# Side-chain swaps in a minibinder against an OmpA family protein

The target was an OmpA family protein from Dyadobacter, possibly a single domain of it.

Target sequence: MDKQAQELKQAIPDATVERVGEGINLTFNSGLLFKLNSSELSEGAKTELKKVGGILSKYDDTQILLEGHTDDTGSDDYNMKLSERRAESVSKYLESQNIPSARLRTKWYGESQPKFANDSEVNREKNRRVELAIFANDTMKKDAEKGEIR

Starting binder sequence: MDEFKKKMEEFLKSTEGMKMDEDKFFELMSGLESYLENYIAENPDLSEEEINKVRKQFKEVSKKMVERLKAQQ

Predicted complex (target, then binder):
Amino acid sequence: MDKQAQELKQAIPDATVERVGEGINLTFNSGLLFKLNSSELSEGAKTELKKVGGILSKYDDTQILLEGHTDDTGSDDYNMKLSERRAESVSKYLESQNIPSARLRTKWYGESQPKFANDSEVNREKNRRVELAIFANDTMKKDAEKGEIR
Amino acid sequence: MDEFKKKMEEFLKSTEGMKMDEDKFFELMSGLESYLENYIAENPDLSEEEINKVRKQFKEVSKKMVERLKAQQ
């Protein structure tokens, strides 16, 4: 996981890459990923997600959870649908980059899990995001435990 | 001032009775959200209170549009 996190940091310097427990969390602001006010990926986003896809293929014993988030601009139900649609757009693109669908799960939260209070444009921008949680499969854990018999 | 409110009302009127799936729904809402963001960006002298007012008006429209979508399911 540490080596994968380092490669991700170098490949996508504009996204936030963090180690979280035994996993990795990537955060993409929606303005970075999507055409203006859309769920359609920008060309820049496709370029960056292609790099992510390559690293996910190299380190292929992991699961990926995609989480969509919004600010509070729309109603609760609207924001839920928007966050779902944005998470699915990223998931579909990664699948097109030969990431098996069995490795990909999506969740969406609308405005319900803000990082910051929705009290300024700066904070709203930070809340508009997609997060990717990358974590090892049970097979990788099992192999590590066997290999570390010592 | 009332320009934004009139746009929201015109949007609701122009989409009334329209048959739409989720793809069409988000095509329409993406366009309206772009209008909101451009309105704020093109009027930098708006106070925080005025910005909150137009955001609230958009929120009301988004609520009504979701209700319409649900009614067609």

All structures and binding effects described here, however plausible, were computed rather than measured.

Round 1. Binding with Ser30Asp + Val66Ala was predicted to improve. In the binder's second helix, Ser30 had hydrogen-bonded to the backbone of target Asn37, whereas Asp30 hydrogen-bonded to target Tyr78 and formed a salt bridge with Arg85. In the third helix, the smaller Ala66 still touched target Asp77 but no longer reached Tyr78. Elsewhere, binder Glu48 gained contacts with target Ser120 and Glu121, while binder Glu22 and Asp23 lost their salt bridges. An acid beside an arginine made chemical sense, but neither swap could be credited alone. Both were kept in the template, the best design so far and the basis for the next round.

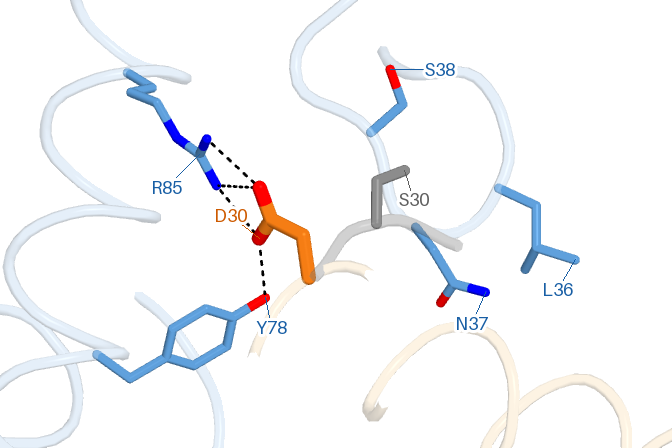
Ser30Asp, with the old side chain in gray, the new one in orange and target residues, including Asn37, Tyr78 and Arg85, in blue. The close-ups each come from a single predicted structure, whose polar contacts are dashed; the description keeps to bonds found in a majority of the models.

Round 2. Ile51His rendered the binder far less potent than the template in predicted binding. Both side chains at this third-helix position rested against target Glu121, so the contacts did not explain the loss. Ile51 stayed.

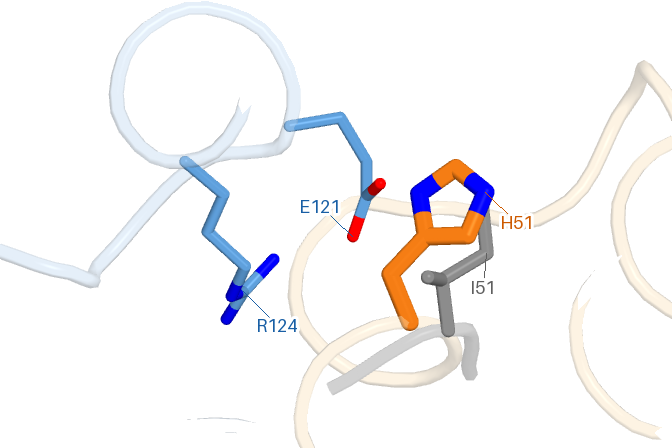
Ile51His beside target Glu121 and Arg124.

Round 3. For Glu48Tyr, the computed call was binding greatly weakened relative to the template. Glu48, in the third helix, had lain against target Ser120 and Glu121 and hydrogen-bonded to the latter's backbone, despite their like charges. The variant could not be placed reliably on the target, so a poor fit of the bulky ring remained conjecture. The swap was dropped.

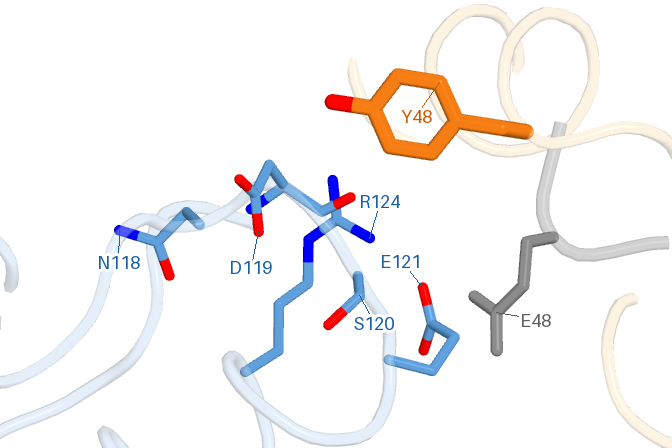
Glu48Tyr near target Ser120, Glu121 and Arg124.

Round 4. When Ser62Thr was put into the binder, predicted affinity fell. Ser62, in the third helix, had nestled against target loop residues Gly74 and Ser75, hydrogen-bonding to both the backbone and side chain of Ser75. Threonine kept the backbone bond but lost the side-chain bond and the Gly74 contact, suggesting that its extra methyl group fitted poorly so near the loop. Ser62 was retained.

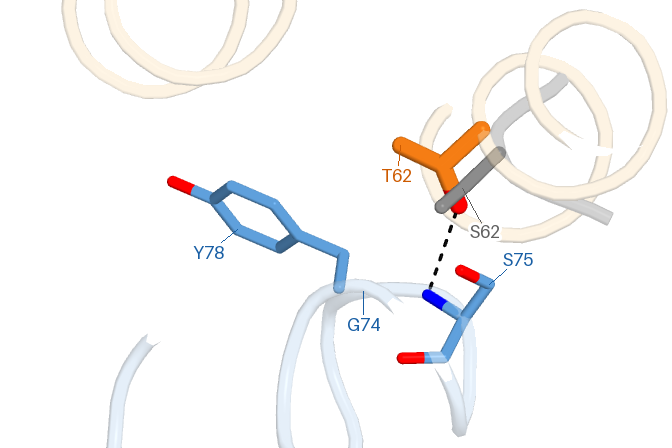
Ser62Thr beside target Gly74, Ser75 and Tyr78.

Round 5. Binding with Lys59Tyr was predicted to worsen sharply. From the third helix, Lys59 had donated hydrogen bonds to the backbone of target Asp72 and Gly74 and formed a salt bridge with Glu111. Tyrosine merely leaned on target Gly74 and Ser75. A neutral ring probably could not replace a positive group among these oxygen atoms, and the template kept its lysine.

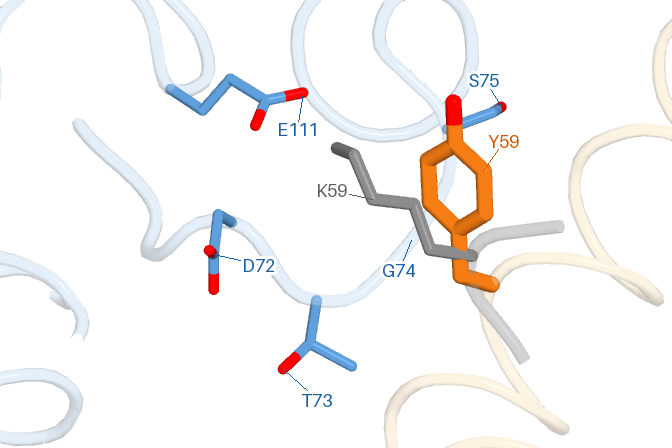
Lys59Tyr with target Asp72, Gly74, Ser75 and Glu111.

Round 6. Phe26Ile rendered the binder more potent in predicted binding. Phe26, in the second helix, had touched target Asp77, Tyr78 and Lys81, and of these isoleucine kept only Lys81. However, binder Glu22 regained its salt bridge with that lysine, and binder Phe25 settled against it too. The smaller side chain may have let its neighbors approach more closely. Ile26 entered the template.

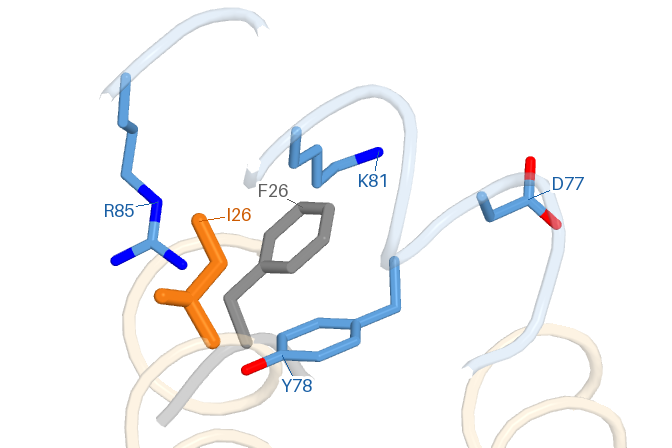
Phe26Ile among target Asp77, Tyr78, Lys81 and Arg85.

Round 7. For Arg55Lys + Ser62Ala, the prediction was much weaker binding than the template's. Arg55, in the third helix, had hydrogen-bonded to target Thr73 and paired with the charge of Glu121. Alanine at binder position 62 lacked the hydroxyl that had engaged target Ser75. No trustworthy arrangement of the complex emerged, and this round could not divide the blame. Both swaps were discarded.

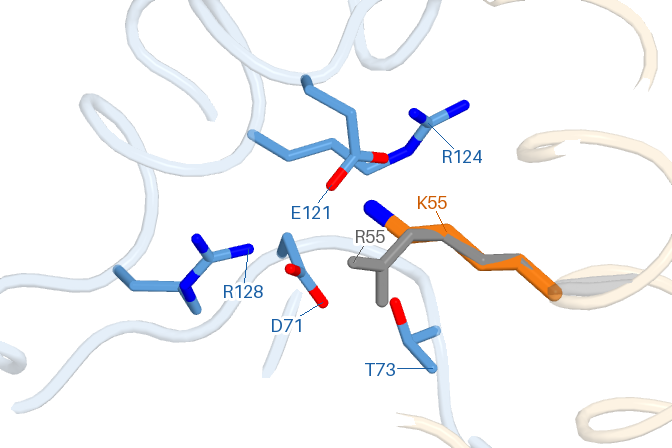
Arg55Lys, with the variant laid onto the earlier design's pose, near target Thr73, Glu121 and Arg124.

Round 8. When Glu33His was put into the binder, predicted affinity rose. Glutamate at this second-helix position had hydrogen-bonded to target Tyr78. Histidine preserved that bond and also packed against the tyrosine. With no other contact changing, the added packing was the likeliest source of the gain, and His33 was carried forward.

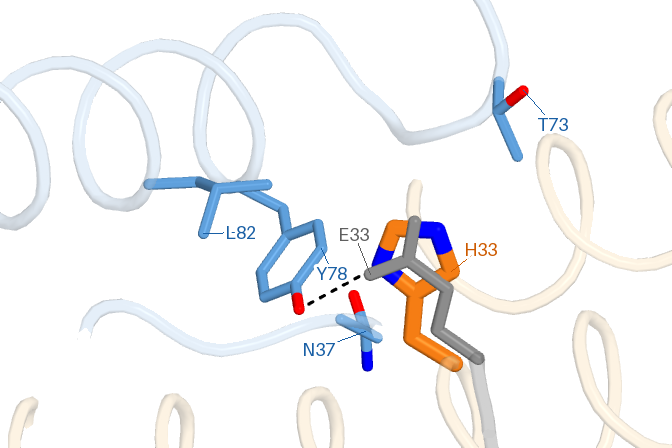
Glu33His with target Asn37, Thr73, Tyr78 and Leu82.

Round 9. Binding with Glu37Phe + Glu48Gln was computed to worsen greatly. Phe37, in the second helix, touched target Asn37 as glutamate had. Gln48 gave up the hold on target Ser120 and Glu121 and only grazed Arg124, while binder Ile51 and Arg55 also lost their contacts with target Glu121. Loosening of this patch was a plausible cause, although neither swap was tested alone. The template was unchanged.

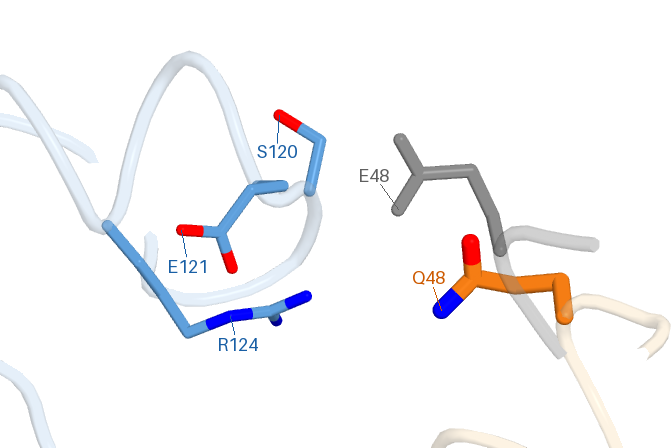
Glu48Gln near target Ser120, Glu121 and Arg124.

Round 10. Lys59Arg left the binder about as potent as the template in predicted binding. Arginine reproduced the hydrogen bonds to the backbone of target Asp72 and Gly74, the contact with Thr73 and the salt bridge with Glu111. Either long, positive side chain apparently suited the site. Without a clear gain, Lys59 stayed.

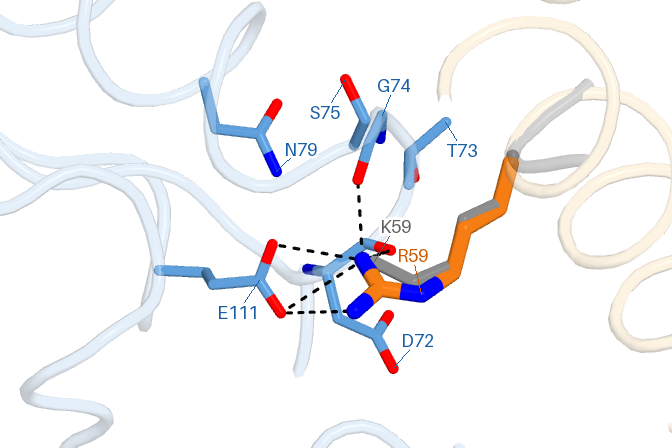
Lys59Arg with target Asp72, Thr73, Gly74 and Glu111.

Round 11. For Arg55Lys alone, the computed call was binding greatly weakened relative to the template. Lysine kept the salt bridge with target Glu121 but touched Thr73 without hydrogen-bonding to it, and binder Glu48 no longer packed against target Glu121. Charge alone thus seemed insufficient here, perhaps because arginine's broad guanidinium group could serve several partners at once. This swap might also have accounted for the loss in round 7. Arg55 was retained.

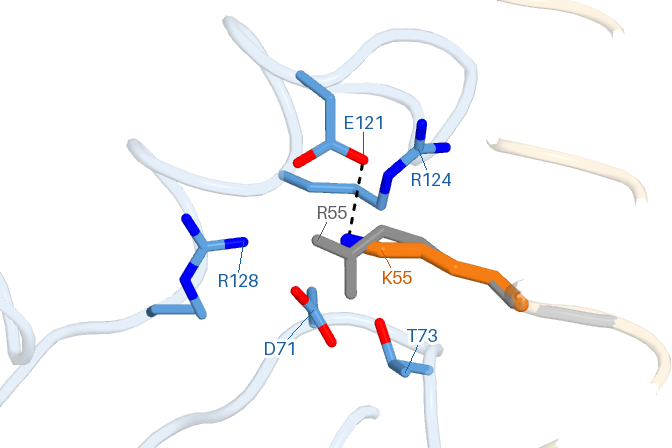
Arg55Lys among target Thr73, Glu121, Arg124 and Arg128.

Round 12. When Met29Phe was put into the binder, predicted affinity fell steeply. Both residues packed against target Tyr78 from the second helix, though in the variant binder Phe25 lost its contact with target Lys81. A rigid ring may have fitted less well than flexible methionine, but the contacts did not clearly explain so large a loss. Met29 stayed.

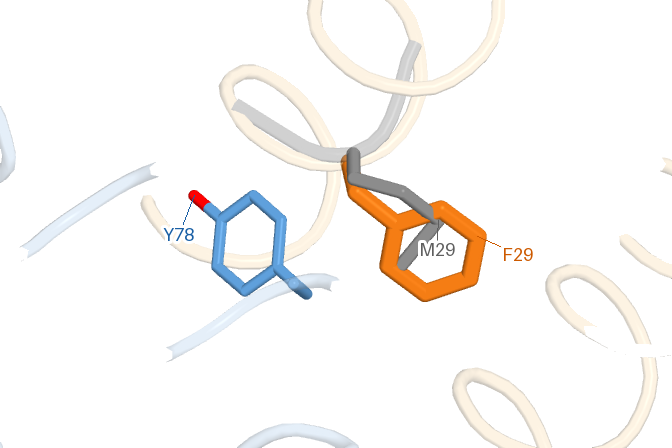
Met29Phe beside target Tyr78.

Round 13. Binding with Asp30Lys + Arg55Tyr was predicted to worsen severely. The first swap reversed a charge that had paired with target Arg85, and the second removed the arginine that had linked target Thr73 and Glu121. Either could have been harmful, but the modelled complex was too uncertain to reveal new contacts. Neither was kept.

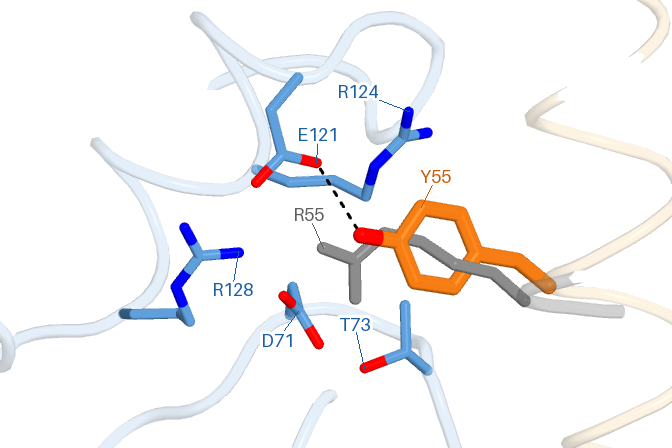
Arg55Tyr near target Thr73, Glu121 and Arg124.

Round 14. His33Leu rendered the binder neither clearly more nor less potent in predicted binding. Leucine lost the hydrogen bond to target Tyr78 but still packed against that residue, suggesting that the bond was dispensable as long as packing persisted. The template kept His33.

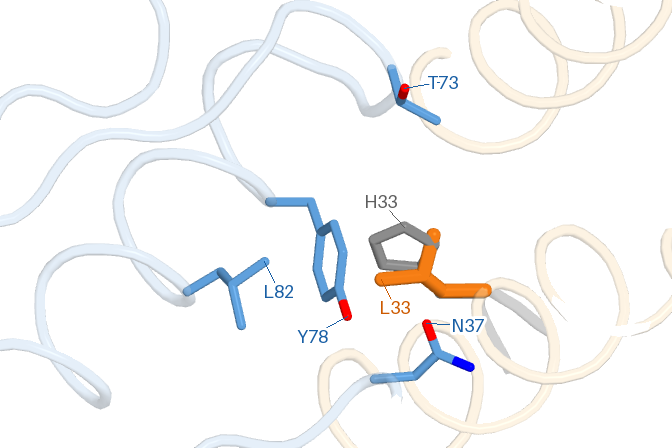
His33Leu with target Asn37, Tyr78 and Leu82.

Round 15. For Lys59Ile, the prediction was far weaker binding than the template's. Isoleucine touched target Thr73 and Gly74, but its hydrocarbon side chain could supply neither the hydrogen bonds to the loop backbone nor the salt bridge with target Glu111. Together with the tyrosine and arginine results, this pointed to a need for a positively charged hydrogen-bond donor. The swap was dropped.

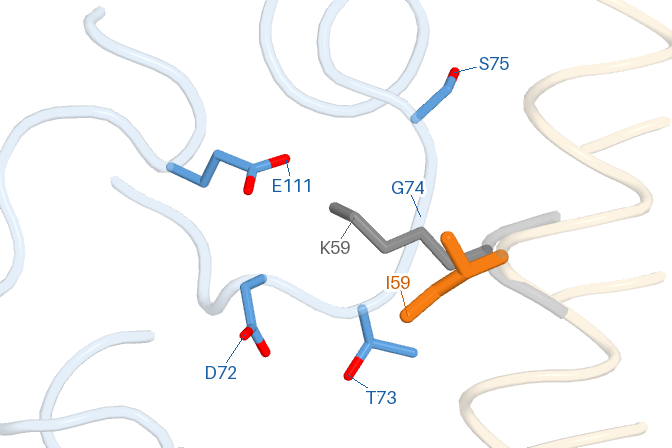
Lys59Ile with target Asp72, Thr73, Gly74 and Glu111.

Round 16. When His33Ile was put into the binder, predicted affinity fell. Isoleucine lost both the hydrogen bond and the packing with target Tyr78, touching Asn37 instead. Since its isomer leucine had been tolerated, a shape that reached the tyrosine probably mattered more than hydrophobicity itself. His33 stayed.

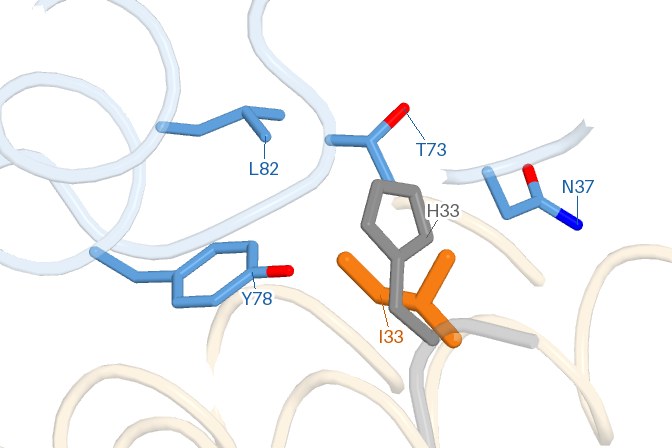
His33Ile with target Asn37, Tyr78 and Leu82.

Round 17. Binding with Glu22Phe was predicted to hold roughly steady. At this second-helix position, phenylalanine still lay against target Lys81 but gave up the salt bridge. Binder Ile26 gained a contact with target Tyr78, while binder Phe25 parted from target Lys81. Either the salt bridge contributed little or new packing offset its loss. Glu22 was retained.

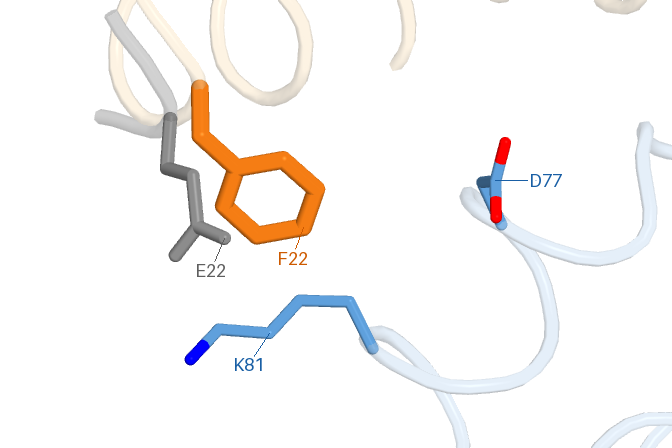
Glu22Phe beside target Asp77 and Lys81.

The best design overall was the template from round 8, carrying Phe26Ile + Ser30Asp + Glu33His + Val66Ala. It was predicted to bind far better than the starting binder, and its interface was modelled with confidence.

Final binder sequence: MDEFKKKMEEFLKSTEGMKMDEDKFIELMDGLHSYLENYIAENPDLSEEEINKVRKQFKEVSKKMAERLKAQQ

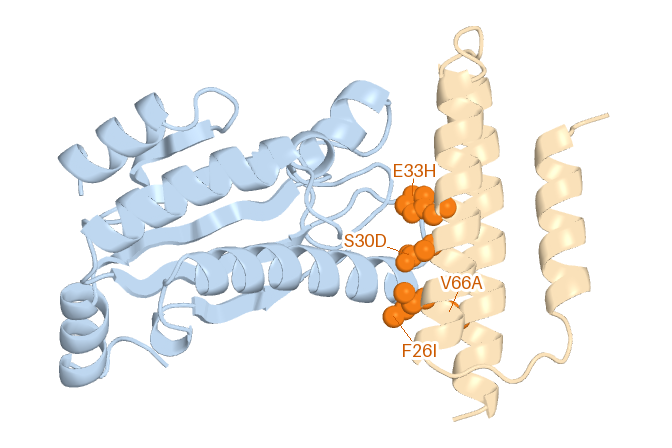
The final complex, with the target in pale blue, the binder in pale orange and the side chains that differ from the start as orange spheres.

Against this target, the predictions favored a binder whose third helix made precise polar contacts with the target's Asp72 to Ser75 loop and the patch around Glu121. That meant arginine at binder position 55, lysine or arginine at 59 and serine at 62, with Glu48 and Ile51 left in place. On the second helix, they favored side chains fitted around target Tyr78 and Lys81: isoleucine at 26, methionine at 29 and histidine or leucine at 33, while 22 accepted either glutamate or phenylalanine. Binder Asp30, facing target Arg85, was favored together with Ala66, though their separate worth remained unknown. The predictions argued against uncharged residues at 59, against the ring-bearing replacements tried at 29, 48 and 51, and against branching near the backbone at 33 and 62. They also disfavored lysine at 55, where even a swap that preserved the charge lost a hydrogen bond and greatly weakened computed binding.